The binder covers a mostly helical face of the ribonuclease VapC from Haemophilus influenzae, where nonpolar patches lie among charged side chains and a few loops. All structures and binding outcomes here are computed predictions, and none comes from an experiment.

The target sequence is: MLKYMLDTNIVIYVIKRRPLEILSRFNQNAGKMCVSSITVAELYYGAEKSEYPERNIAVIEDFLSRLTILDYQPKHAAHFGNIKAELSKQGKLIGENDIHIAAHARSEGLILVSNNLREFERVIALRTENWV

The starting binder, a nanobody, is: QVQLQESGGGLVQAGGSLRLTCALSERLDDFNGMGWFRQPPGKEREFVASLEGLFDYTDYTDSVKGRFTISRDNAENTLYLQMNSLKTEDTAVYYCAASDGGPSTLVYFYDYWGQGTQVTVSS

A model of the two together, with the target as the first chain:
Amino acid sequence: MLKYMLDTNIVIYVIKRRPLEILSRFNQNAGKMCVSSITVAELYYGAEKSEYPERNIAVIEDFLSRLTILDYQPKHAAHFGNIKAELSKQGKLIGENDIHIAAHARSEGLILVSNNLREFERVIALRTENWV
Amino acid sequence: QVQLQESGGGLVQAGGSLRLTCALSERLDDFNGMGWFRQPPGKEREFVASLEGLFDYTDYTDSVKGRFTISRDNAENTLYLQMNSLKTEDTAVYYCAASDGGPSTLVYFYDYWGQGTQVTVSS
């Protein structure tokens, strides 16, 4: 049963740094972790824009093969509208894709895992953890 | 906490070159986005260049493409901006910046900033 959604930032951090403490958490939570298809899109954009797209796509696909990918759907978009409107009222907007990912995690009742919690702390009723 | 310090600014004749250096107090690999911004006299801070932390893809404002190169040295925890073929309109205070998130052309996406280094290009 899924418990955690990893945001794009923590995925990038893990791919490049391979930190032992986070990899230990990955092993402990095998089968409980997912990413949004929005994160997948961001990773592919980075790889396609890089000097070595084919190699970097292979890196991403190898990493993703160990995770569940959740499709972004209308029920998640409803949460996006709510979050964005609320953040806008606070004058504290965050990146568009970050709002989508926060919406995805919140609507699925998942804990959002990131190495950048400061921006996600503003999202009401979103559970977060920093594994870094 | 996270500290960034620019150096390498100064006075240079048009057509000349400078290399700006940004020393970070944390590992460069801790940041998913890095960038250089500049503030020309009497203007707002504007985007110059960015570097993405996983695959090192870069982006540049149009006026510097082909003349400026952003790069990094992870062993030295240092970000660079190589500036060639300098023009008087490149005169500005230059700032390095880092983000836990990905790179951006927008100032407000960056959480950590240096103090700035003055670059003056004389005709």
């Amino acid at each position: 049963m899924l418990k955690y959604m990893l945001d794009t930032n923590i995925v990038i951090y893990v791919i490049k740094r391979r930190p032992l403490e986070i990899l230990s958490r990955f092993n402990q939570n095998a089968g409980k972790m997912c990413v949004s298809s929005i994160t997948v899109a961001e990773l592919y954009y980075g790889a396609e824009k890089s000097e070595y797209p084919e190699r970097n796509i292979a890196v991403i696909e190898d990493f993703l093969s160990r995770l569940t990918i959740l499709d972004y759907q209308p029920k998640h978009a409803a949460h996006f509208g709510n979050i964005k409107a609320e953040l806008s009222k606070q004058g504290k907007l965050i990146g568009e894709n970050d709002i989508h990912i926060a919406a995805h995690a919140r609507s699925e009742g998942l804990i959002l895992v990131s190495n950048n919690l400061r921006e996600f702390e503003r999202v009401i009723a979103l559970r977060t953890e920093n594994w870094v | 906490q996270v500290q960034l310090q620019e150096s390498g600014g100064g006075l240079v004749q048009a057509g000349g070159s400078l290399r700006l250096t940004c020393a970070l107090s944390e590992r460069l690999d801790d940041f998913n986005g890095m960038g250089w911004f500049r503030q020309p006299p009497g203007k707002e801070r504007e985007f110059v260049a960015s570097l993405e932390g996983l695959f090192d893809y870069t982006d540049y404002t149009d006026s510097v493409k082909g003349r400026f190169t952003i790069s990094r040295d992870n062993a030295e925890n240092t970000l660079y901006l190589q500036m060639n073929s300098l023009k008087t309109e490149d005169t500005a205070v230059y700032y390095c910046a880092a983000s836990d998130g990905g790179p951006s052309t927008l100032v407000y996406f960056y959480d950590y900033w240096g103090q700035g280094t003055q670059v003056t290009v004389s005709s």

Residues are numbered sequentially along each chain, without an antibody numbering scheme. Each design makes its changes to the baseline, the best binder so far, beginning with the starting one.

Q: Is L54F, in CDR2, predicted to leave binding intact?

A: No, it is predicted to impair binding. Binder L54 rests against target I12, I15 and K16, whereas the phenylalanine design has no reliable docked position. Both side chains are hydrophobic, so the larger, flat ring may simply fit this patch less well.

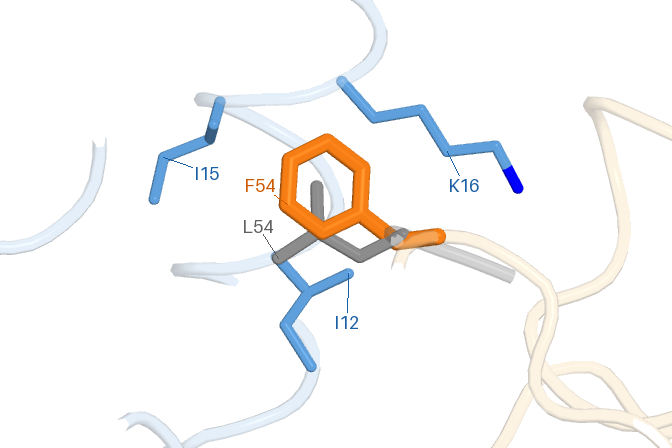
L54F beside target I12, I15 and K16, with the old side chain gray, the new one orange and target residues blue. Each close-up shows one of several predicted models, with close polar atoms joined by dashes; the discussion ignores those that don't recur across predictions.

Q: If Y57I were made in CDR2, would you expect a stronger or weaker binder?

A: Much weaker, by prediction. Binder Y57 lies over target Y45, G46 and K49, and with isoleucine the complex cannot be modelled confidently. Glycine exposes the helix backbone, which a broad ring probably covers better than a short, branched chain.

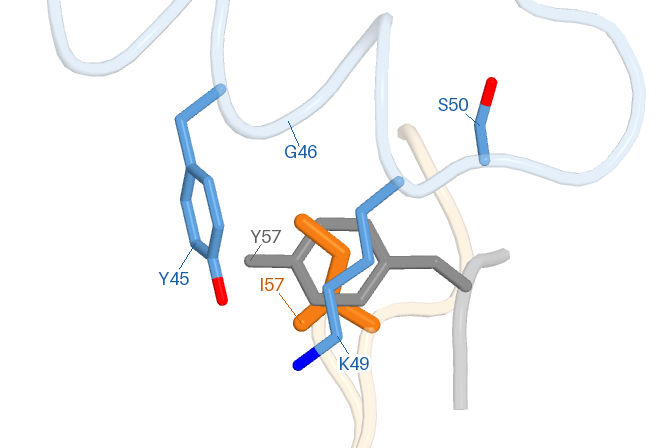
Y57I with target Y45, G46, K49 and S50.

Q: Could D29E in CDR1, together with G102R in CDR3, weaken the interaction?

A: Unlikely; the pair is predicted to strengthen it greatly. Binder G102 only grazes target N9. Arginine there hydrogen-bonds to N9, leans on T8 and I12, and forms salt bridges with the target's E42 and D98. Binder E29 keeps the backbone hydrogen bond to target K16 but loses contact with R17, while binder F109 gains contact with target I94 and E119.

A long, positive side chain reaching an acidic site is the likeliest explanation, though neither change is tested alone. Both enter the baseline.

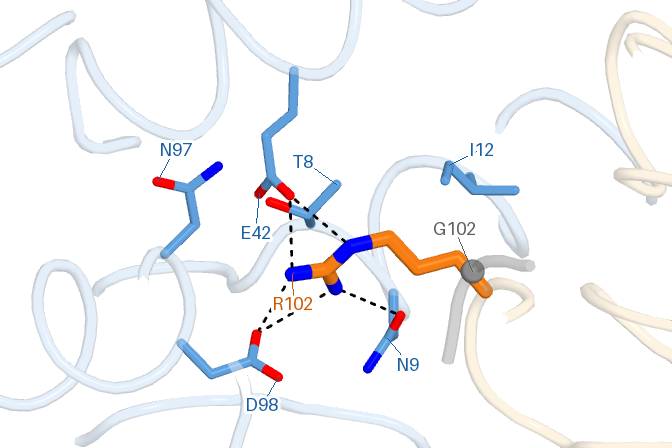
G102R among target T8, N9, I12, E42, N97 and D98.

Q: Would F109Y, in CDR3, hurt how this binder sticks to the target?

A: Yes, it is predicted to hurt badly. Binder F109 nestles against target I94 and E119, but the tyrosine design finds no convincing placement. The added hydroxyl may be crowded, or buried without a hydrogen-bond partner.

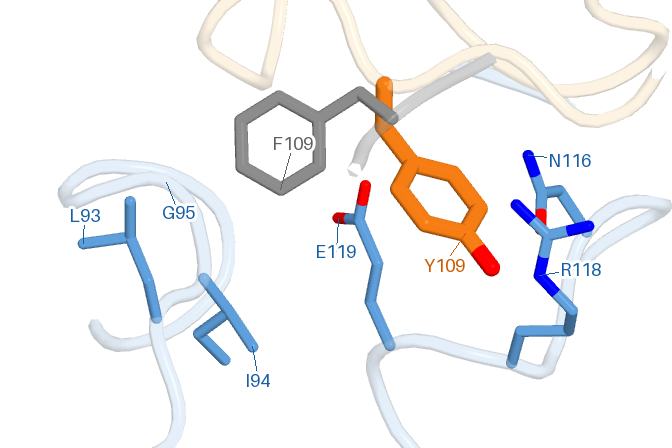
F109Y overlaid on the baseline pose, near target L93, I94, G95 and E119.

Q: Should N32R in CDR1, combined with R102G, leave binding intact?

A: No, predicted binding falls sharply. Binder N32 touches target I12 and hydrogen-bonds to K16 and the N9 backbone, while binder R102 reaches target E42 and D98. The new design's placement is uncertain. Glycine cannot form those salt bridges, and arginine near target K16 may be repelled, but the two effects cannot be separated.

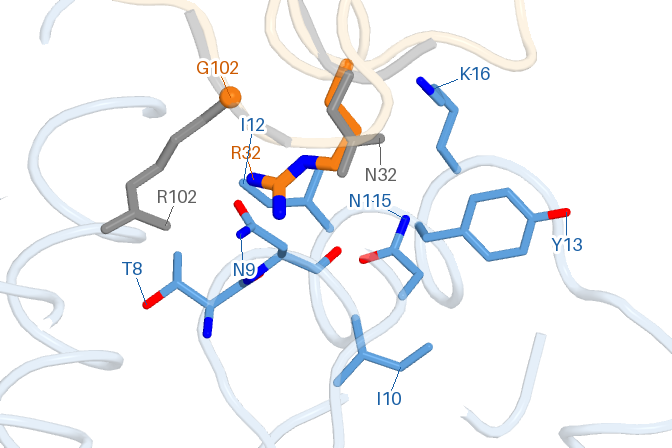
N32R and R102G overlaid on the baseline pose, near target T8, N9, I12 and K16.

Q: With F55L in CDR2 and F109I, would you expect a stronger or weaker binder?

A: The prediction is far weaker. Binder F55 spreads across target G46, A47, S50, N56 and I60, and binder F109 meets target I94 and E119. No dependable complex emerges with both rings replaced. Hydrophobicity alone seems insufficient, although either change could be responsible.

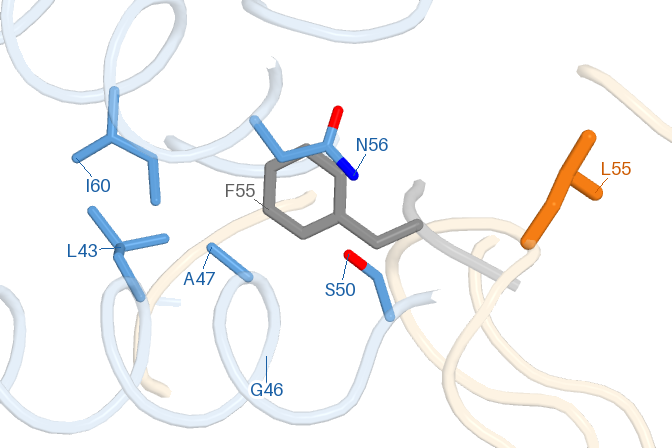
F55L overlaid on the baseline pose, near target G46, A47, S50, N56 and I60.

Q: Could N32D with R102G weaken the interaction?

A: Yes, it likely weakens it a great deal, and the binder cannot be placed with confidence. Aspartate might suit target K16, but it lacks the amide NH₂ that asparagine can offer the target's N9 backbone. Binder R102's salt bridges also go. Since both designs that change binder N32 also remove R102, that shared loss could explain both results.

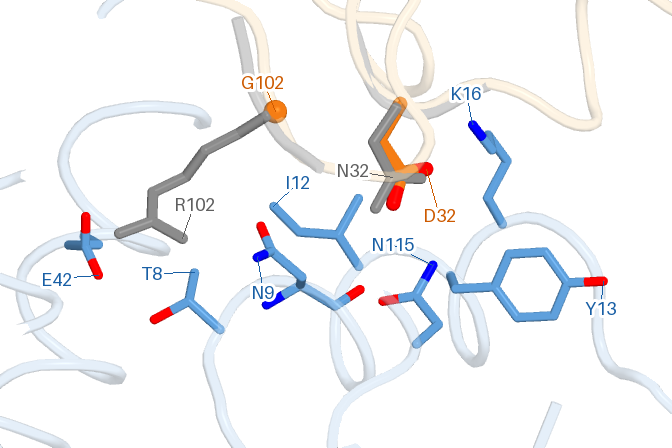
R102G and N32D overlaid on the baseline pose, near target N9, I12, K16 and E42.

Q: Would Y108Q, in CDR3, hurt how the binder sticks?

A: No, the prediction shows no real effect. Binder Y108 hydrogen-bonds to target R118 through a backbone contact, whereas Q108 touches target L93. Elsewhere, binder N32 and D100 gain contacts with target Y13, while the bonds from binder D30 to target R17 and binder N32 to target N9 disappear. Binder R27 now lies near target R18 instead of R17. The gains and losses may balance, and the baseline keeps tyrosine.

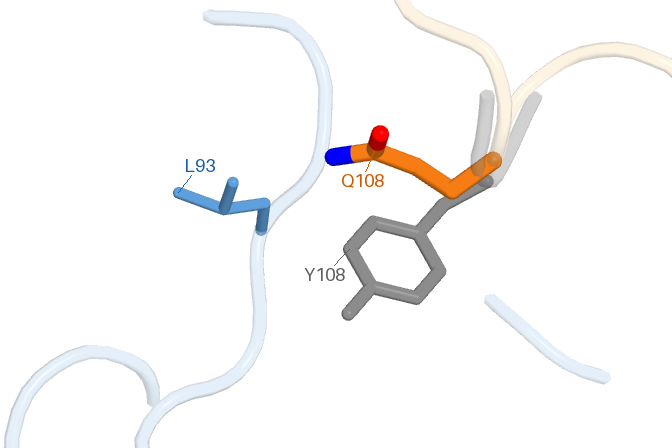
Y108Q next to target L93.

Q: Is D59Q, in CDR2, expected to leave binding intact?

A: No, it is predicted to impair it severely. Binder D59 forms a salt bridge with target K49, and the glutamine design has no trustworthy docked position. A neutral amide can hydrogen-bond, but the negative charge seems to matter beside this lysine.

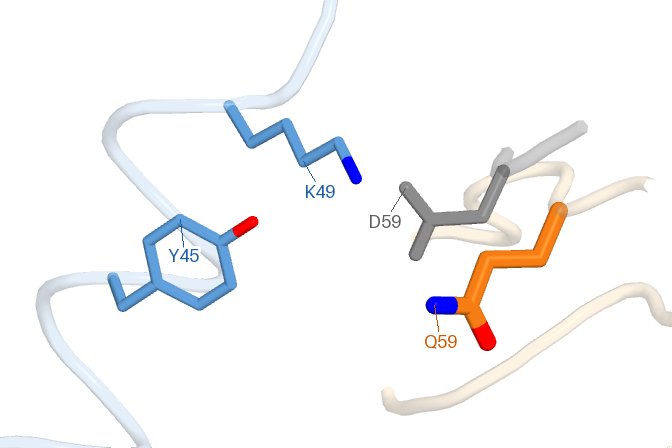
D59Q with target Y45 and K49.

Q: If D111T were made in CDR3, would the binder be stronger or weaker?

A: Much weaker, in the prediction. Binder D111 lies against target R118 and forms a salt bridge with it. Threonine manages only a hydrogen bond, and binder D100 loses contact with target N116. A hydroxyl appears to be a poor substitute for a carboxylate facing arginine.

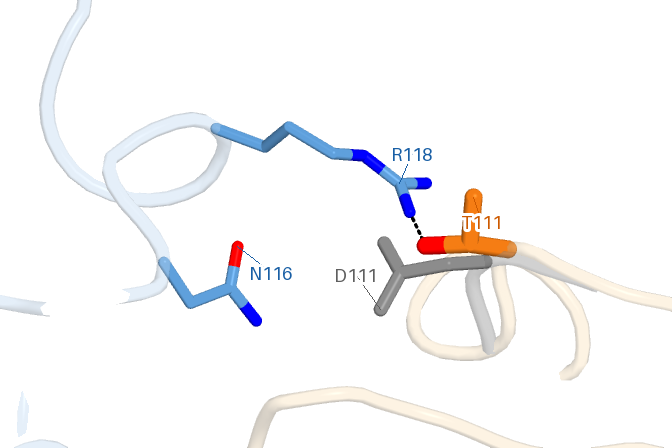
D111T with target N116 and R118.

Q: Could D100E and Y108W, both in CDR3, weaken the interaction?

A: Yes, they are predicted to weaken it greatly. Binder D100 touches target N116 and has a backbone hydrogen bond with N115, while binder Y108 has one with target R118. The altered binder cannot be docked reliably. Both replacements are larger and might displace the loop, but the contacts do not single out either.

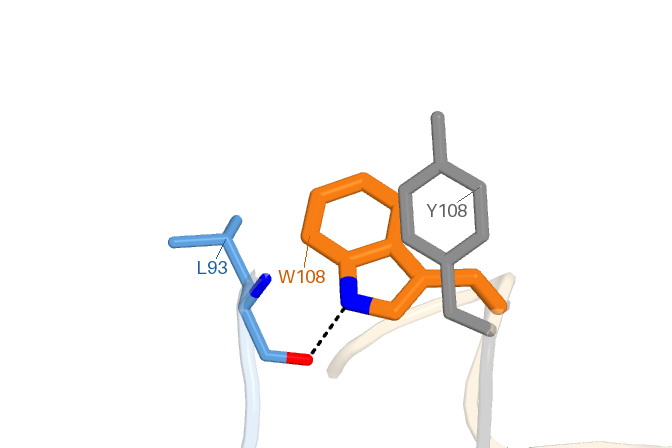
Y108W next to target L93.

Q: Would Y57F with D111K hurt how the binder sticks?

A: Yes, it is predicted to hurt a lot. Binder F57 still covers target G46 and K49, though no longer Y45. Binder K111 loses the salt bridge to target R118 and holds no lasting contact. Among other shifts, binder D30 and D100 let go of target R17 and N116. Given D111T, the charge reversal is the likelier cause, leaving the effect of Y57F unresolved.

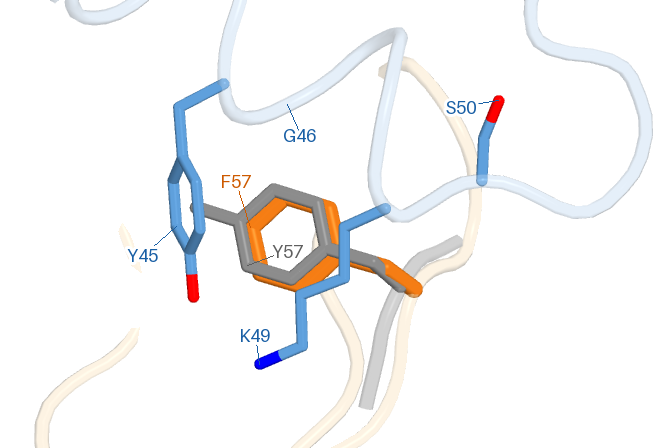
Y57F with target Y45, G46, K49 and S50.

Q: Should Y57D leave binding intact?

A: No, predicted binding drops steeply, and the pose becomes uncertain. Aspartate could in principle pair with target K49, but it cannot cover target Y45 and G46 as tyrosine does. Together with Y57I, this suggests that the ring's broad surface matters.

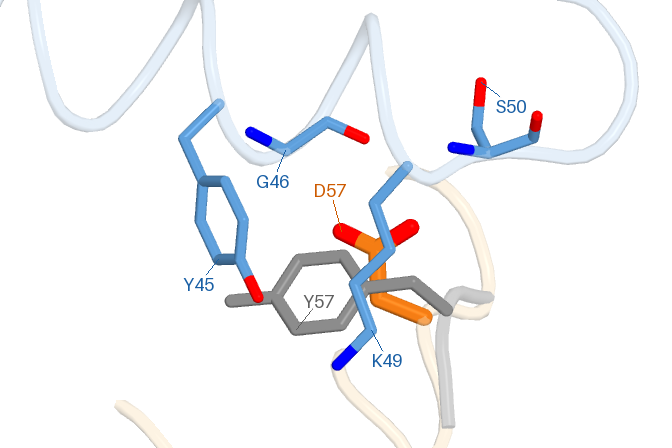
Y57D with target Y45, G46, K49 and S50.

Q: If F55G were made, would you expect a stronger or weaker binder?

A: Far weaker, by prediction, with no credible placement. Glycine removes the ring that fills the space among target G46, A47, S50, N56 and I60, and it may loosen CDR2. This single change supports an important role for binder F55, though it does not establish whether leucine would do.

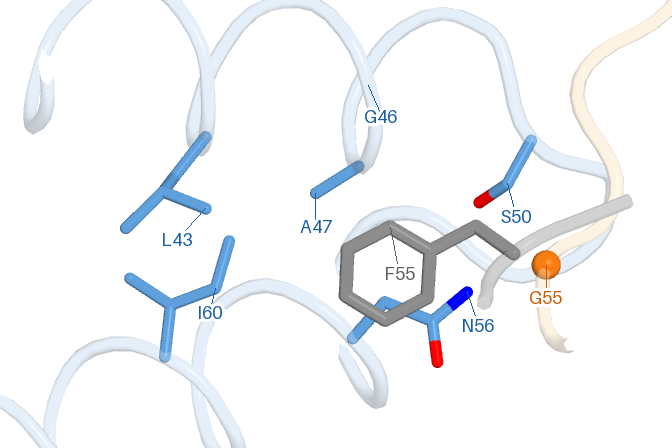
F55G overlaid on the baseline pose, near target G46, A47, S50, N56 and I60.

Q: Could R27G, in CDR1, weaken the interaction?

A: Unlikely; it is predicted to strengthen it. Binder R27 puts a positive charge close to target R17. Glycine makes no persistent contact, and binder E29 now settles against that target arginine. Relief of repulsion is the probable reason, and the change joins the baseline.

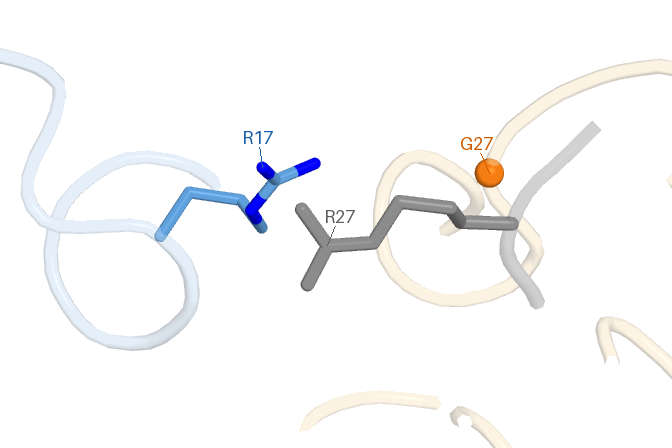
R27G beside target R17.

The best design overall carries R27G, D29E and G102R. It is predicted to bind far better than the starting nanobody, with a confidently modelled interface.

Its sequence is: QVQLQESGGGLVQAGGSLRLTCALSEGLEDFNGMGWFRQPPGKEREFVASLEGLFDYTDYTDSVKGRFTISRDNAENTLYLQMNSLKTEDTAVYYCAASDGRPSTLVYFYDYWGQGTQVTVSS

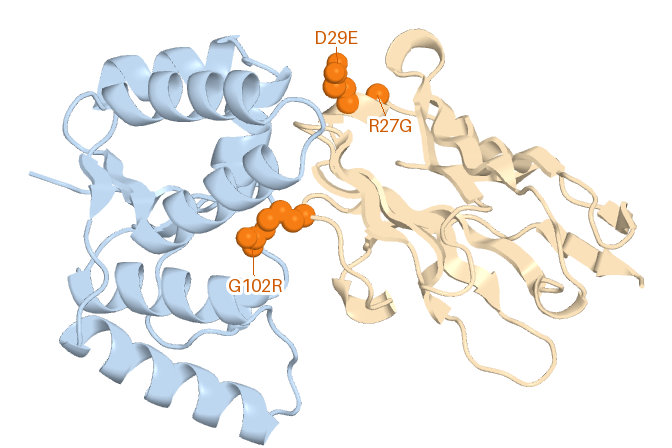
The whole final complex, with the target pale blue, the binder pale orange and side chains that differ from the start shown as orange spheres.

The predictions favor matching charges across this surface. Arginine at binder position 102 reaches target E42 and D98, although its benefit is seen only alongside D29E. Binder D111 suits target R118, and binder D30 pairs with target R17. Aspartate is also favored at binder position 59, even though its salt bridge to target K49 is not seen in the final model.

For packing, the predictions favor leucine at binder position 54 against target I12, I15 and K16, phenylalanine at 55 and tyrosine at 57 over the target helix around G46, and phenylalanine at 109 by target I94. Binder N32 and D100 supply hydrogen bonds, but neither is tested alone, and position 108 tolerates glutamine.

The predictions argue against a positive charge facing target R17, against neutralizing binder D59 or D111, and against giving up the rings at binder positions 55 and 57. Even modest additions of bulk, as in L54F and F109Y, are disfavored.